The target is an ANTAR domain-containing protein from Streptomyces, or possibly one domain of it: MTAEVLELRLQCAQLRRALDSRAAIDQARGMVMALAPCSCGKAWDVLVDVSQHSNVKLRDVATALVATSEGEPLPTALRRALRLALRRCRPAERA

The starting design is a 93-residue minibinder: SERERFRREVEREERRLLRALEDPVARSLVRRMVRVARRMLRDPRVDLEEAEEELDRISMEIADLDDFDEARELFRLYMLIKRYLYRLARRRQ

Predicted structure:
Amino acid sequence: MTAEVLELRLQCAQLRRALDSRAAIDQARGMVMALAPCSCGKAWDVLVDVSQHSNVKLRDVATALVATSEGEPLPTALRRALRLALRRCRPAERA
Amino acid sequence: SERERFRREVEREERRLLRALEDPVARSLVRRMVRVARRMLRDPRVDLEEAEEELDRISMEIADLDDFDEARELFRLYMLIKRYLYRLARRRQ
């Protein structure tokens, strides 16, 4: 294995990991939009809110949410934070 | 007033964050967010869609920071400004 080939393989792995991380965030945004359609698609702010109130990195919140599509239960702290963030994101209930 | 409370909160957060953060990238993000907030304060007819788009671009850069604690502090300011933006948008409806 030449040094050039090894370096290219490492670079490809780094790019794949970055693409996978971004994909999880985008998938989680879509799931939030399905849960709160009347929020008009500000799903990003819901994920930020969950991250802030659960003290969990945004990427880890997204990964955990996407994992629920494979049958993983959402950790109790994240589920509670998500429920509260969705309520805060729905200003029509407060207007 | 709601505008004066927002102004004071933004100024307080700017001072706190610039004192606490040493990373130039993080400090730049603070200044960029405060610039958006000041534009919203100066101009009652500010284009809120443009302001929201700029904040969203900044927030994606915050999410890319390696330091979780820095990102968390920056998101606190982001949410403060975003909440005020939504209040302004609701009043224009």

The site is mostly helical. The target's Trp44 and Val48 offer a nonpolar surface, with acidic Asp45 and polar Gln52 nearby and a loop running from Asn55 to Lys57. The binder meets this surface with its third and fourth helices. All structures and outcomes here are computed rather than measured, so each statement about binding is a prediction drawn from a modeled interface.

## Step 1: R72Q

The binder's Arg72, on helix 4, hydrogen-bonds to target Asn55 and, through its backbone, to Gln52. Is R72Q predicted to enhance binding?

Result: Yes, predicted binding improves, and this becomes the running best. Gln72 keeps the backbone bond and trades Asn55 for hydrogen bonds to the side chain and backbone of target Ser51. The shorter, neutral amide may fit this polar spot better.

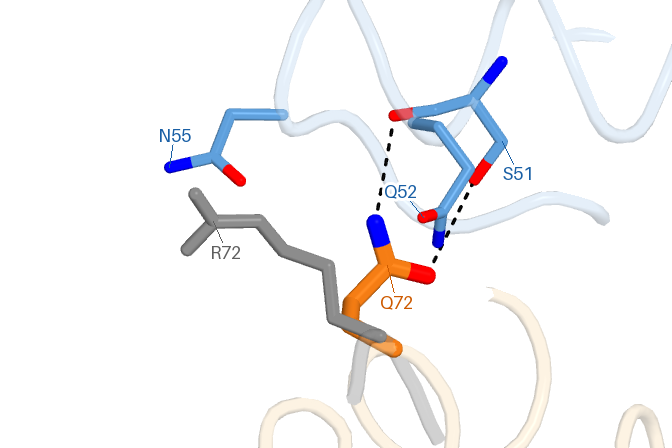
R72Q near target Ser51, Gln52 and Asn55, with the old side chain gray, the new one orange and target residues blue. Throughout, dashed lines are the polar contacts of just the one model drawn; the text counts only contacts that most of the models share.

## Step 2: E52Y, Q72S and K82Y

On the binder, Glu52 grazes target Gly41, Gln72 bonds to Ser51 and Gln52, and Lys82 forms a salt bridge with Asp45. If we make E52Y, Q72S and K82Y, do we lose affinity?

Result: Yes, predicted affinity falls sharply, and the changes are dropped. The variant cannot be placed reliably on the target. Losing the salt bridge and shortening residue 72 are plausible causes, but neither is tested alone.

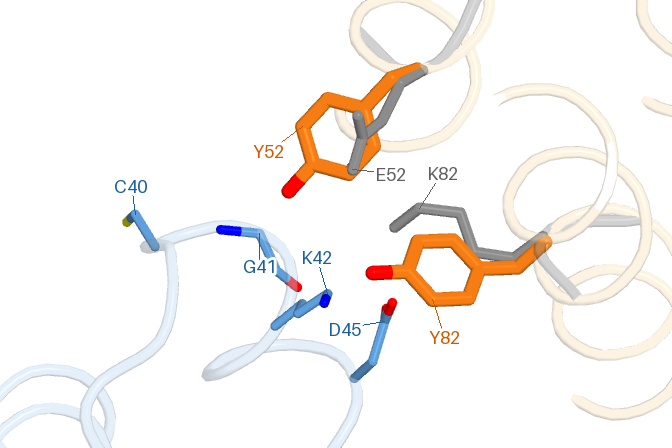
E52Y and K82Y laid onto the earlier design's pose, near target Gly41, Lys42 and Asp45.

## Step 3: D64M

The binder's Asp64, on helix 3, has no steady contact with the target. Does the D64M variant lose affinity?

Result: No, predicted affinity is about the same, and the running best keeps Asp64. The methionine only brushes target Ile25, probably burying too little surface to matter.

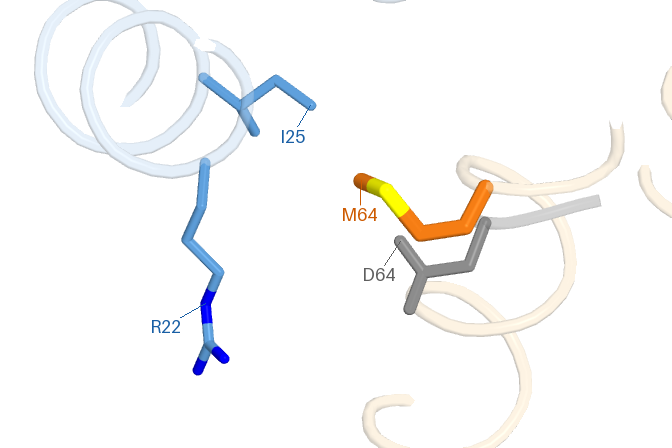
D64M beside target Arg22 and Ile25.

## Step 4: M79R

The binder's Met79, on helix 4, rests against target Asp45 and Val48. Does M79R enhance binding?

Result: No, it reduces predicted binding and is set aside. Arg79 lies against Val48 and hydrogen-bonds to target Gln52, which binder Gln72 now also leans on, but the Asp45 contact goes. In this setting, the new bond may not repay the cost of drawing a charge partly out of water.

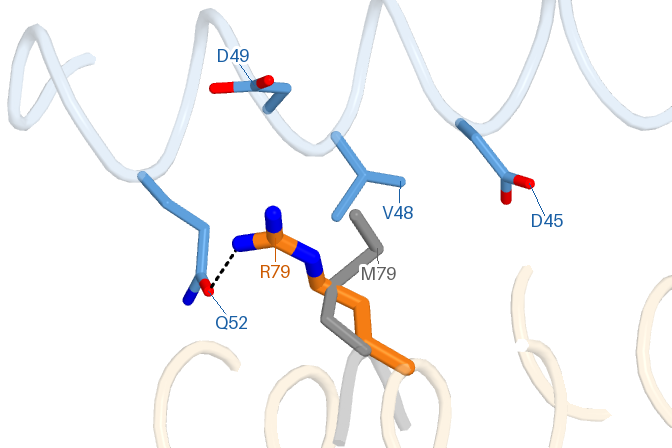
M79R among target Asp45, Val48, Asp49 and Gln52.

## Step 5: S59G

The binder's Ser59, on helix 3, sits against target Trp44 and hydrogen-bonds to it. If we make S59G, do we lose affinity?

Result: Yes, modeled affinity falls, so serine stays. Gly59 hardly reaches Trp44. Removing the side chain probably costs packing, and glycine may also loosen the helix.

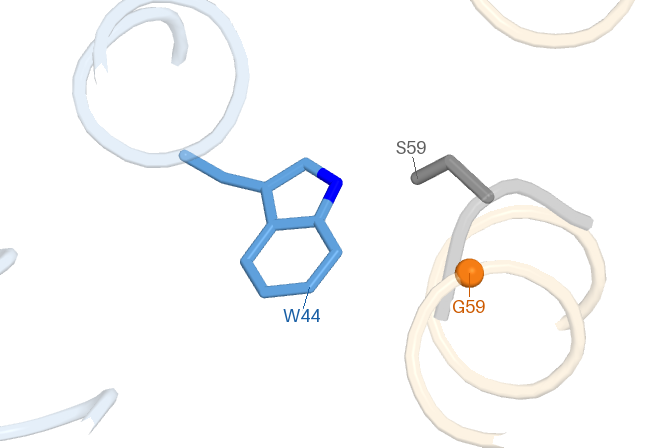
S59G next to target Trp44.

## Step 6: S59N

S59N puts a larger polar side chain where binder Ser59 meets target Trp44. Does this variant lose affinity?

Result: Yes, the predicted loss is large, and the change is discarded. No dependable pose emerges to show new contacts. Given the glycine result, a reasonable inference is that this position needs a side chain but has room for only a small one.

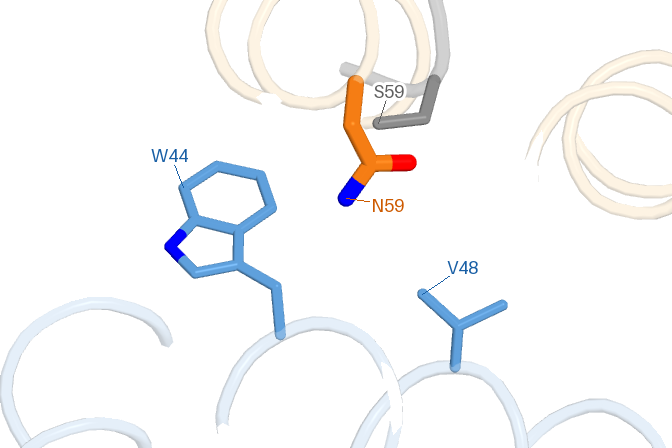
S59N with target Trp44 and Val48.

## Step 7: M60I, Q72N and R76Q

The binder's Met60, on helix 3, lies against target Trp44. Its Gln72 bonds to target Ser51 and Gln52, and its Arg76 skims Gln52. Do M60I, Q72N and R76Q together enhance binding?

Result: No, they greatly reduce predicted binding, and the running best stands. The binding geometry becomes uncertain. Asparagine may be too short to reach Ser51, and branched isoleucine may fit poorly against Trp44, but the effects cannot be separated.

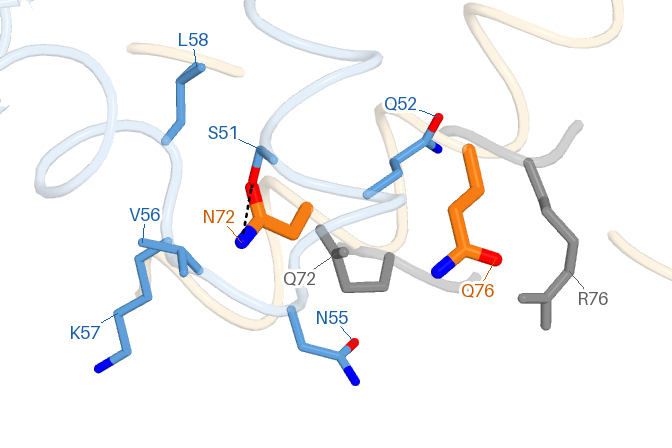
Q72N and R76Q near target Ser51, Gln52 and Asn55 through Leu58.

## Step 8: A71E

The binder's Ala71, on helix 4, makes no lasting contact with the target. If we make A71E, do we lose affinity?

Result: No, we gain a great deal of predicted affinity, making this the running best. Glu71 lies along target Lys57, forms a salt bridge with it and hydrogen-bonds to the backbone of Leu58. Elsewhere, binder Leu65 gains a backbone hydrogen bond to Lys57 and binder Asp56 pairs with target Arg29, while Gln72 loses its bond to the Ser51 backbone. The glutamate likely anchors the target's loop by satisfying both a positive charge and a backbone NH.

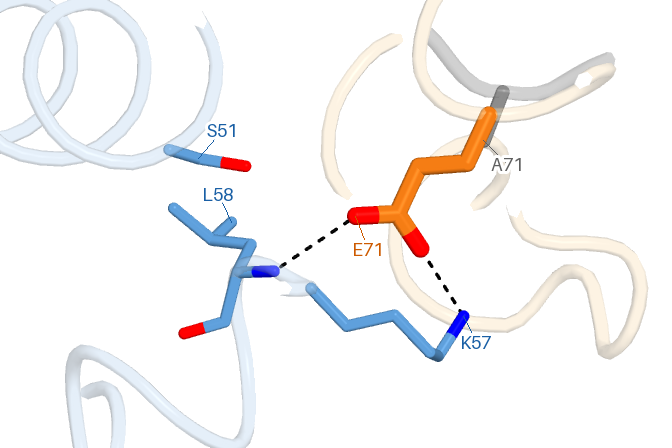
A71E beside target Ser51, Lys57 and Leu58.

## Step 9: L65Y, E71F and F75L

The binder's Leu65, in a loop, and Glu71 both hold target Lys57. Its Phe75, on helix 4, nestles among target Trp44, Val48, Gln52 and Leu58. Does a variant with L65Y, E71F and F75L lose affinity?

Result: Yes, much of the predicted affinity is lost, and none of the changes is kept. The model finds no convincing placement. Phenylalanine cannot make Glu71's polar bonds and leucine offers less surface than Phe75, though any of the changes could contribute.

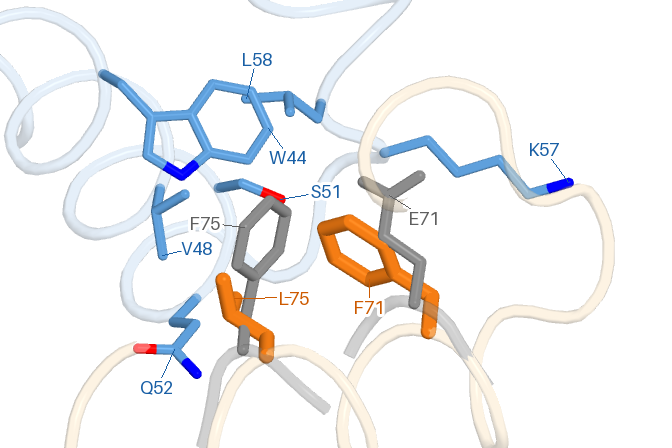
F75L and E71F with target Trp44, Val48, Gln52, Lys57 and Leu58.

## Step 10: Y78F

The binder's Tyr78, on helix 4, touches target Trp44 and Val48 and hydrogen-bonds to Asp45. Does removing its hydroxyl with Y78F enhance binding?

Result: No, predicted binding is essentially unaltered, and the running best stands. Phe78 keeps the ring contacts without the hydrogen bond, suggesting that the hydroxyl adds little. Binder Asp56 also loses its salt bridge to target Arg29 and sits near the like-charged Asp45.

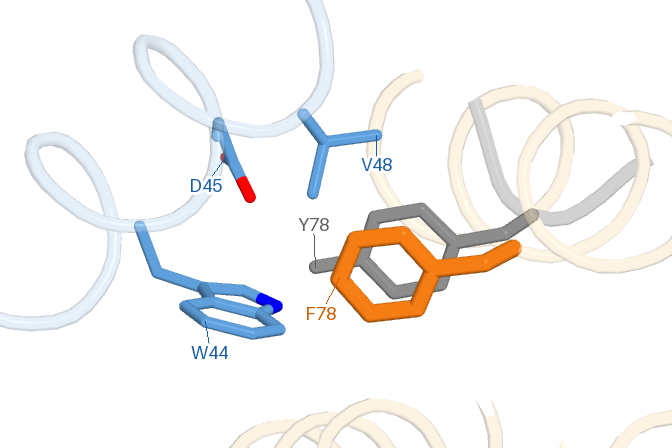
Y78F against target Trp44, Asp45 and Val48.

## Step 11: Q72Y, F75H and K82H

The binder's Gln72 bonds to target Ser51 and Gln52, Phe75 covers the patch around Val48, and Lys82 pairs with Asp45. If we make Q72Y, F75H and K82H, do we lose affinity?

Result: Yes, computed affinity falls steeply, and the set is dropped. Tyr72 keeps contact with Gln52 but loses Ser51, and His75 touches only Val48. His82 meets target Gly41 and Asp45, with a hydrogen bond replacing the salt bridge, while binder Tyr86 loses its bond to Asp45. Thinner packing and weaker charge pairing may both contribute.

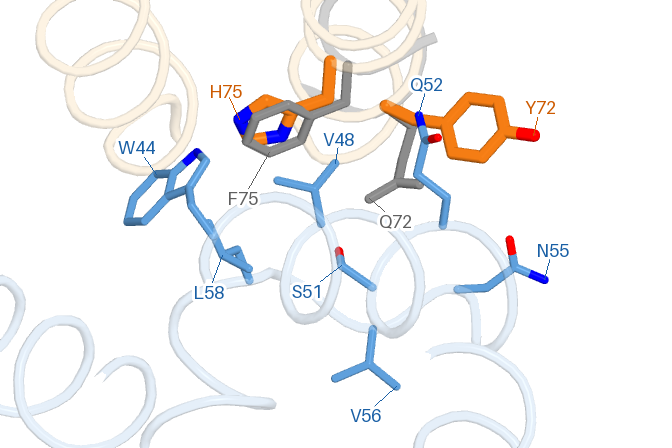
F75H and Q72Y near target Trp44, Val48, Ser51, Gln52 and Leu58.

## Step 12: M60Q, M79K and K82N

The binder's Met60 rests on target Arg22 and Trp44, Met79 rests on Asp45 and Val48, and Lys82 bridges to Asp45. Does a variant with M60Q, M79K and K82N lose affinity?

Result: Yes, it is predicted to lose affinity and is not kept. Gln60 retains its packing and hydrogen-bonds to Arg22. Lys79 touches Val48, pairs with target Asp49 and bonds to Gln52. Asn82 offers Asp45 only a hydrogen bond, and binder Tyr86 loses its own. The added polar contacts may not offset a looser hold on Asp45 and the loss of both methionines.

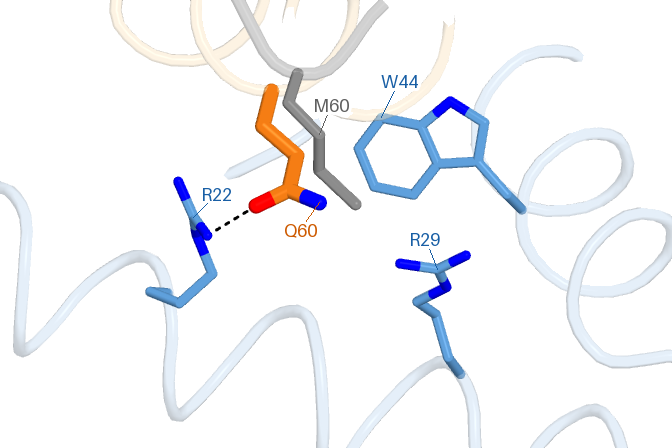
M60Q with target Arg22, Arg29 and Trp44.

## Step 13: S59A, Y78F and M79R

The binder's Ser59 hydrogen-bonds to target Trp44, Tyr78 bonds to Asp45 while touching Trp44 and Val48, and Met79 lies against Asp45 and Val48. Do S59A, Y78F and M79R together enhance binding?

Result: Yes, they enhance predicted binding, and all three enter the running best. Ala59 sits on Trp44 and Phe78 on Val48. Arg79 contacts Val48 and Gln52 and, unlike in step 4, forms a salt bridge with target Asp49. Binder Asp64 pairs with target Arg22, and binder Asp56 leaves Arg29 for Trp44.

Alanine is small and favors helices, which fits the earlier results at position 59, but S59A is not tested alone. Since Y78F was neutral and M79R hurt an earlier design, the gain may depend on the combination.

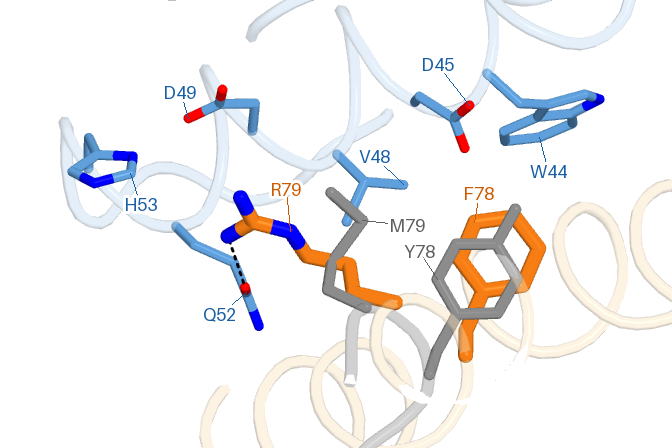
M79R and Y78F among target Trp44, Asp45, Val48, Asp49 and Gln52.

## Step 14: R79N

The binder's Arg79 now engages target Val48, Asp49 and Gln52. If we make R79N, do we lose affinity?

Result: No, predicted affinity is roughly kept, though the running best retains arginine. Asn79 preserves only the hydrogen bond to Gln52, so the Asp49 salt bridge seems to bring little net benefit.

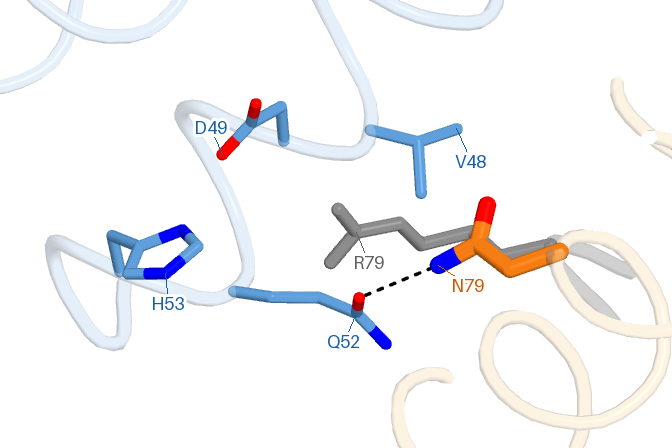
R79N near target Val48, Asp49, Gln52 and His53.

## Step 15: E61R

The binder's Glu61, on helix 3, makes glancing contact with target Arg22. Does the charge-reversed E61R variant lose affinity?

Result: No, modeled affinity is about the same, and Glu61 stays. Arg61 finds no steady partner, and binder Asp64 loses its salt bridge to Arg22. Charge pairing here appears to matter little.

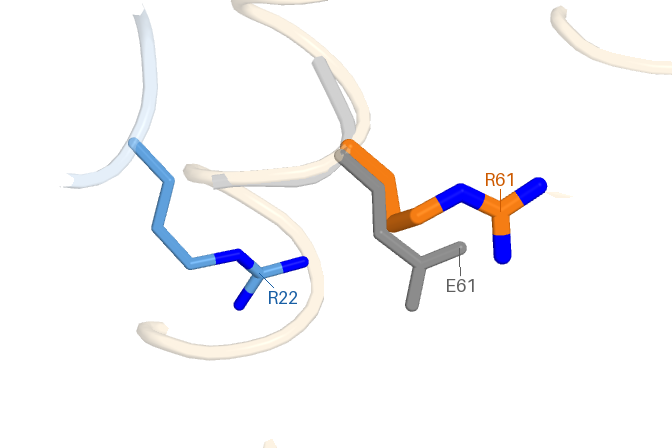
E61R beside target Arg22.

## Step 16: F75I

In the running best, Phe75 presses against target Val48 and Leu58. Does F75I enhance binding?

Result: No, it reduces predicted binding, so phenylalanine stays. Ile75 touches both residues as well as target Gln52, and binder Ala63 and Glu71 gain packing against Leu58. These contacts do not explain the loss, though a flat ring may fill the space better.

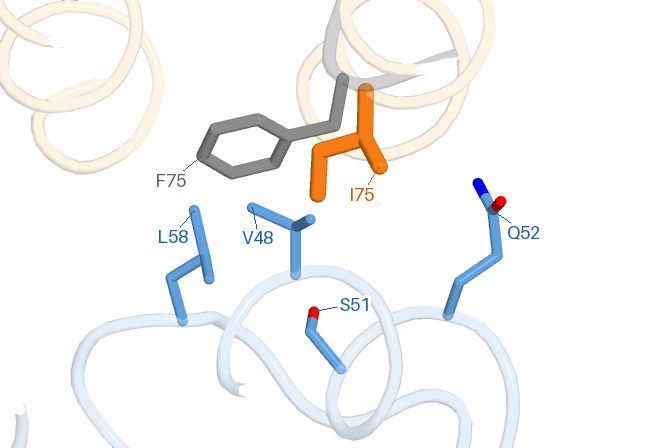
F75I among target Val48, Ser51, Gln52 and Leu58.

## Step 17: D56G

The binder's Asp56, on helix 3, leans on target Trp44. If we make D56G, do we lose affinity?

Result: No, predicted affinity holds about level, and the running best is unchanged. Gly56 scarcely meets Trp44, suggesting that the aspartate's contact is dispensable.

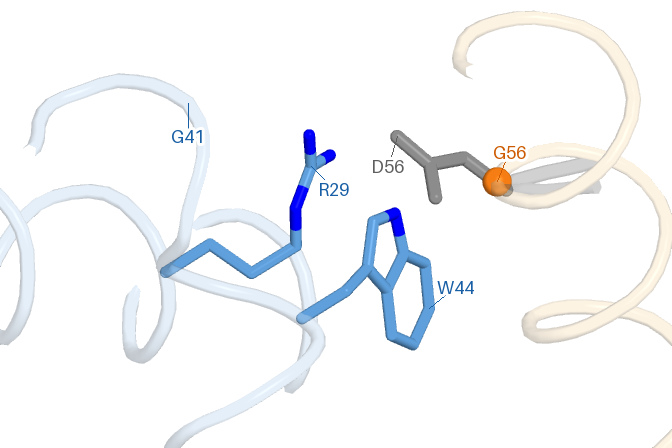
D56G near target Arg29, Gly41 and Trp44.

## What the target wants

The best design overall comes from step 13 and carries S59A, A71E, R72Q, Y78F and M79R. It has a confidently modeled interface and is predicted to bind far better than the start.

Its sequence is: SERERFRREVEREERRLLRALEDPVARSLVRRMVRVARRMLRDPRVDLEEAEEELDRIAMEIADLDDFDEEQELFRLFRLIKRYLYRLARRRQ

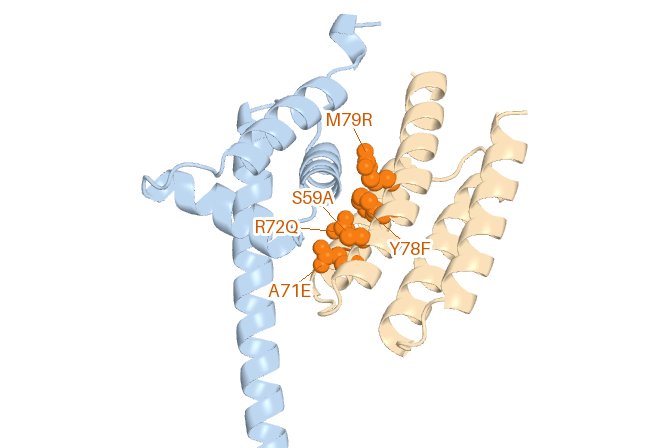
The final complex, with the target pale blue, the binder pale orange and side chains that differ from the start as orange spheres.

The predictions favor a binder that surrounds nonpolar packing with well-placed polar bonds. The clearest gains come from glutamate at binder position 71, facing target Lys57 and the Leu58 backbone, and glutamine at 72, facing Ser51 and Gln52. Over target Val48 and Leu58, position 75 does better with phenylalanine than isoleucine, while 78 accepts tyrosine or phenylalanine. Against target Trp44, position 59 favors a small side chain, serine or alanine.

Binder Lys82 and Tyr86 hold target Asp45, and Met60 covers target Arg22, Ile25 and Trp44. The case for keeping them is less direct, since Lys82 and Met60 change only in groups, all unfavorable, and Tyr86 is never varied. Binder positions 56, 61 and 64 tolerate the changes tried, and 79 appears to depend on its surroundings.

The predictions argue against glycine or asparagine at 59, against giving up the phenylalanine at 75, and against sets of changes that strip the polar bonds from 71, 72 or 82.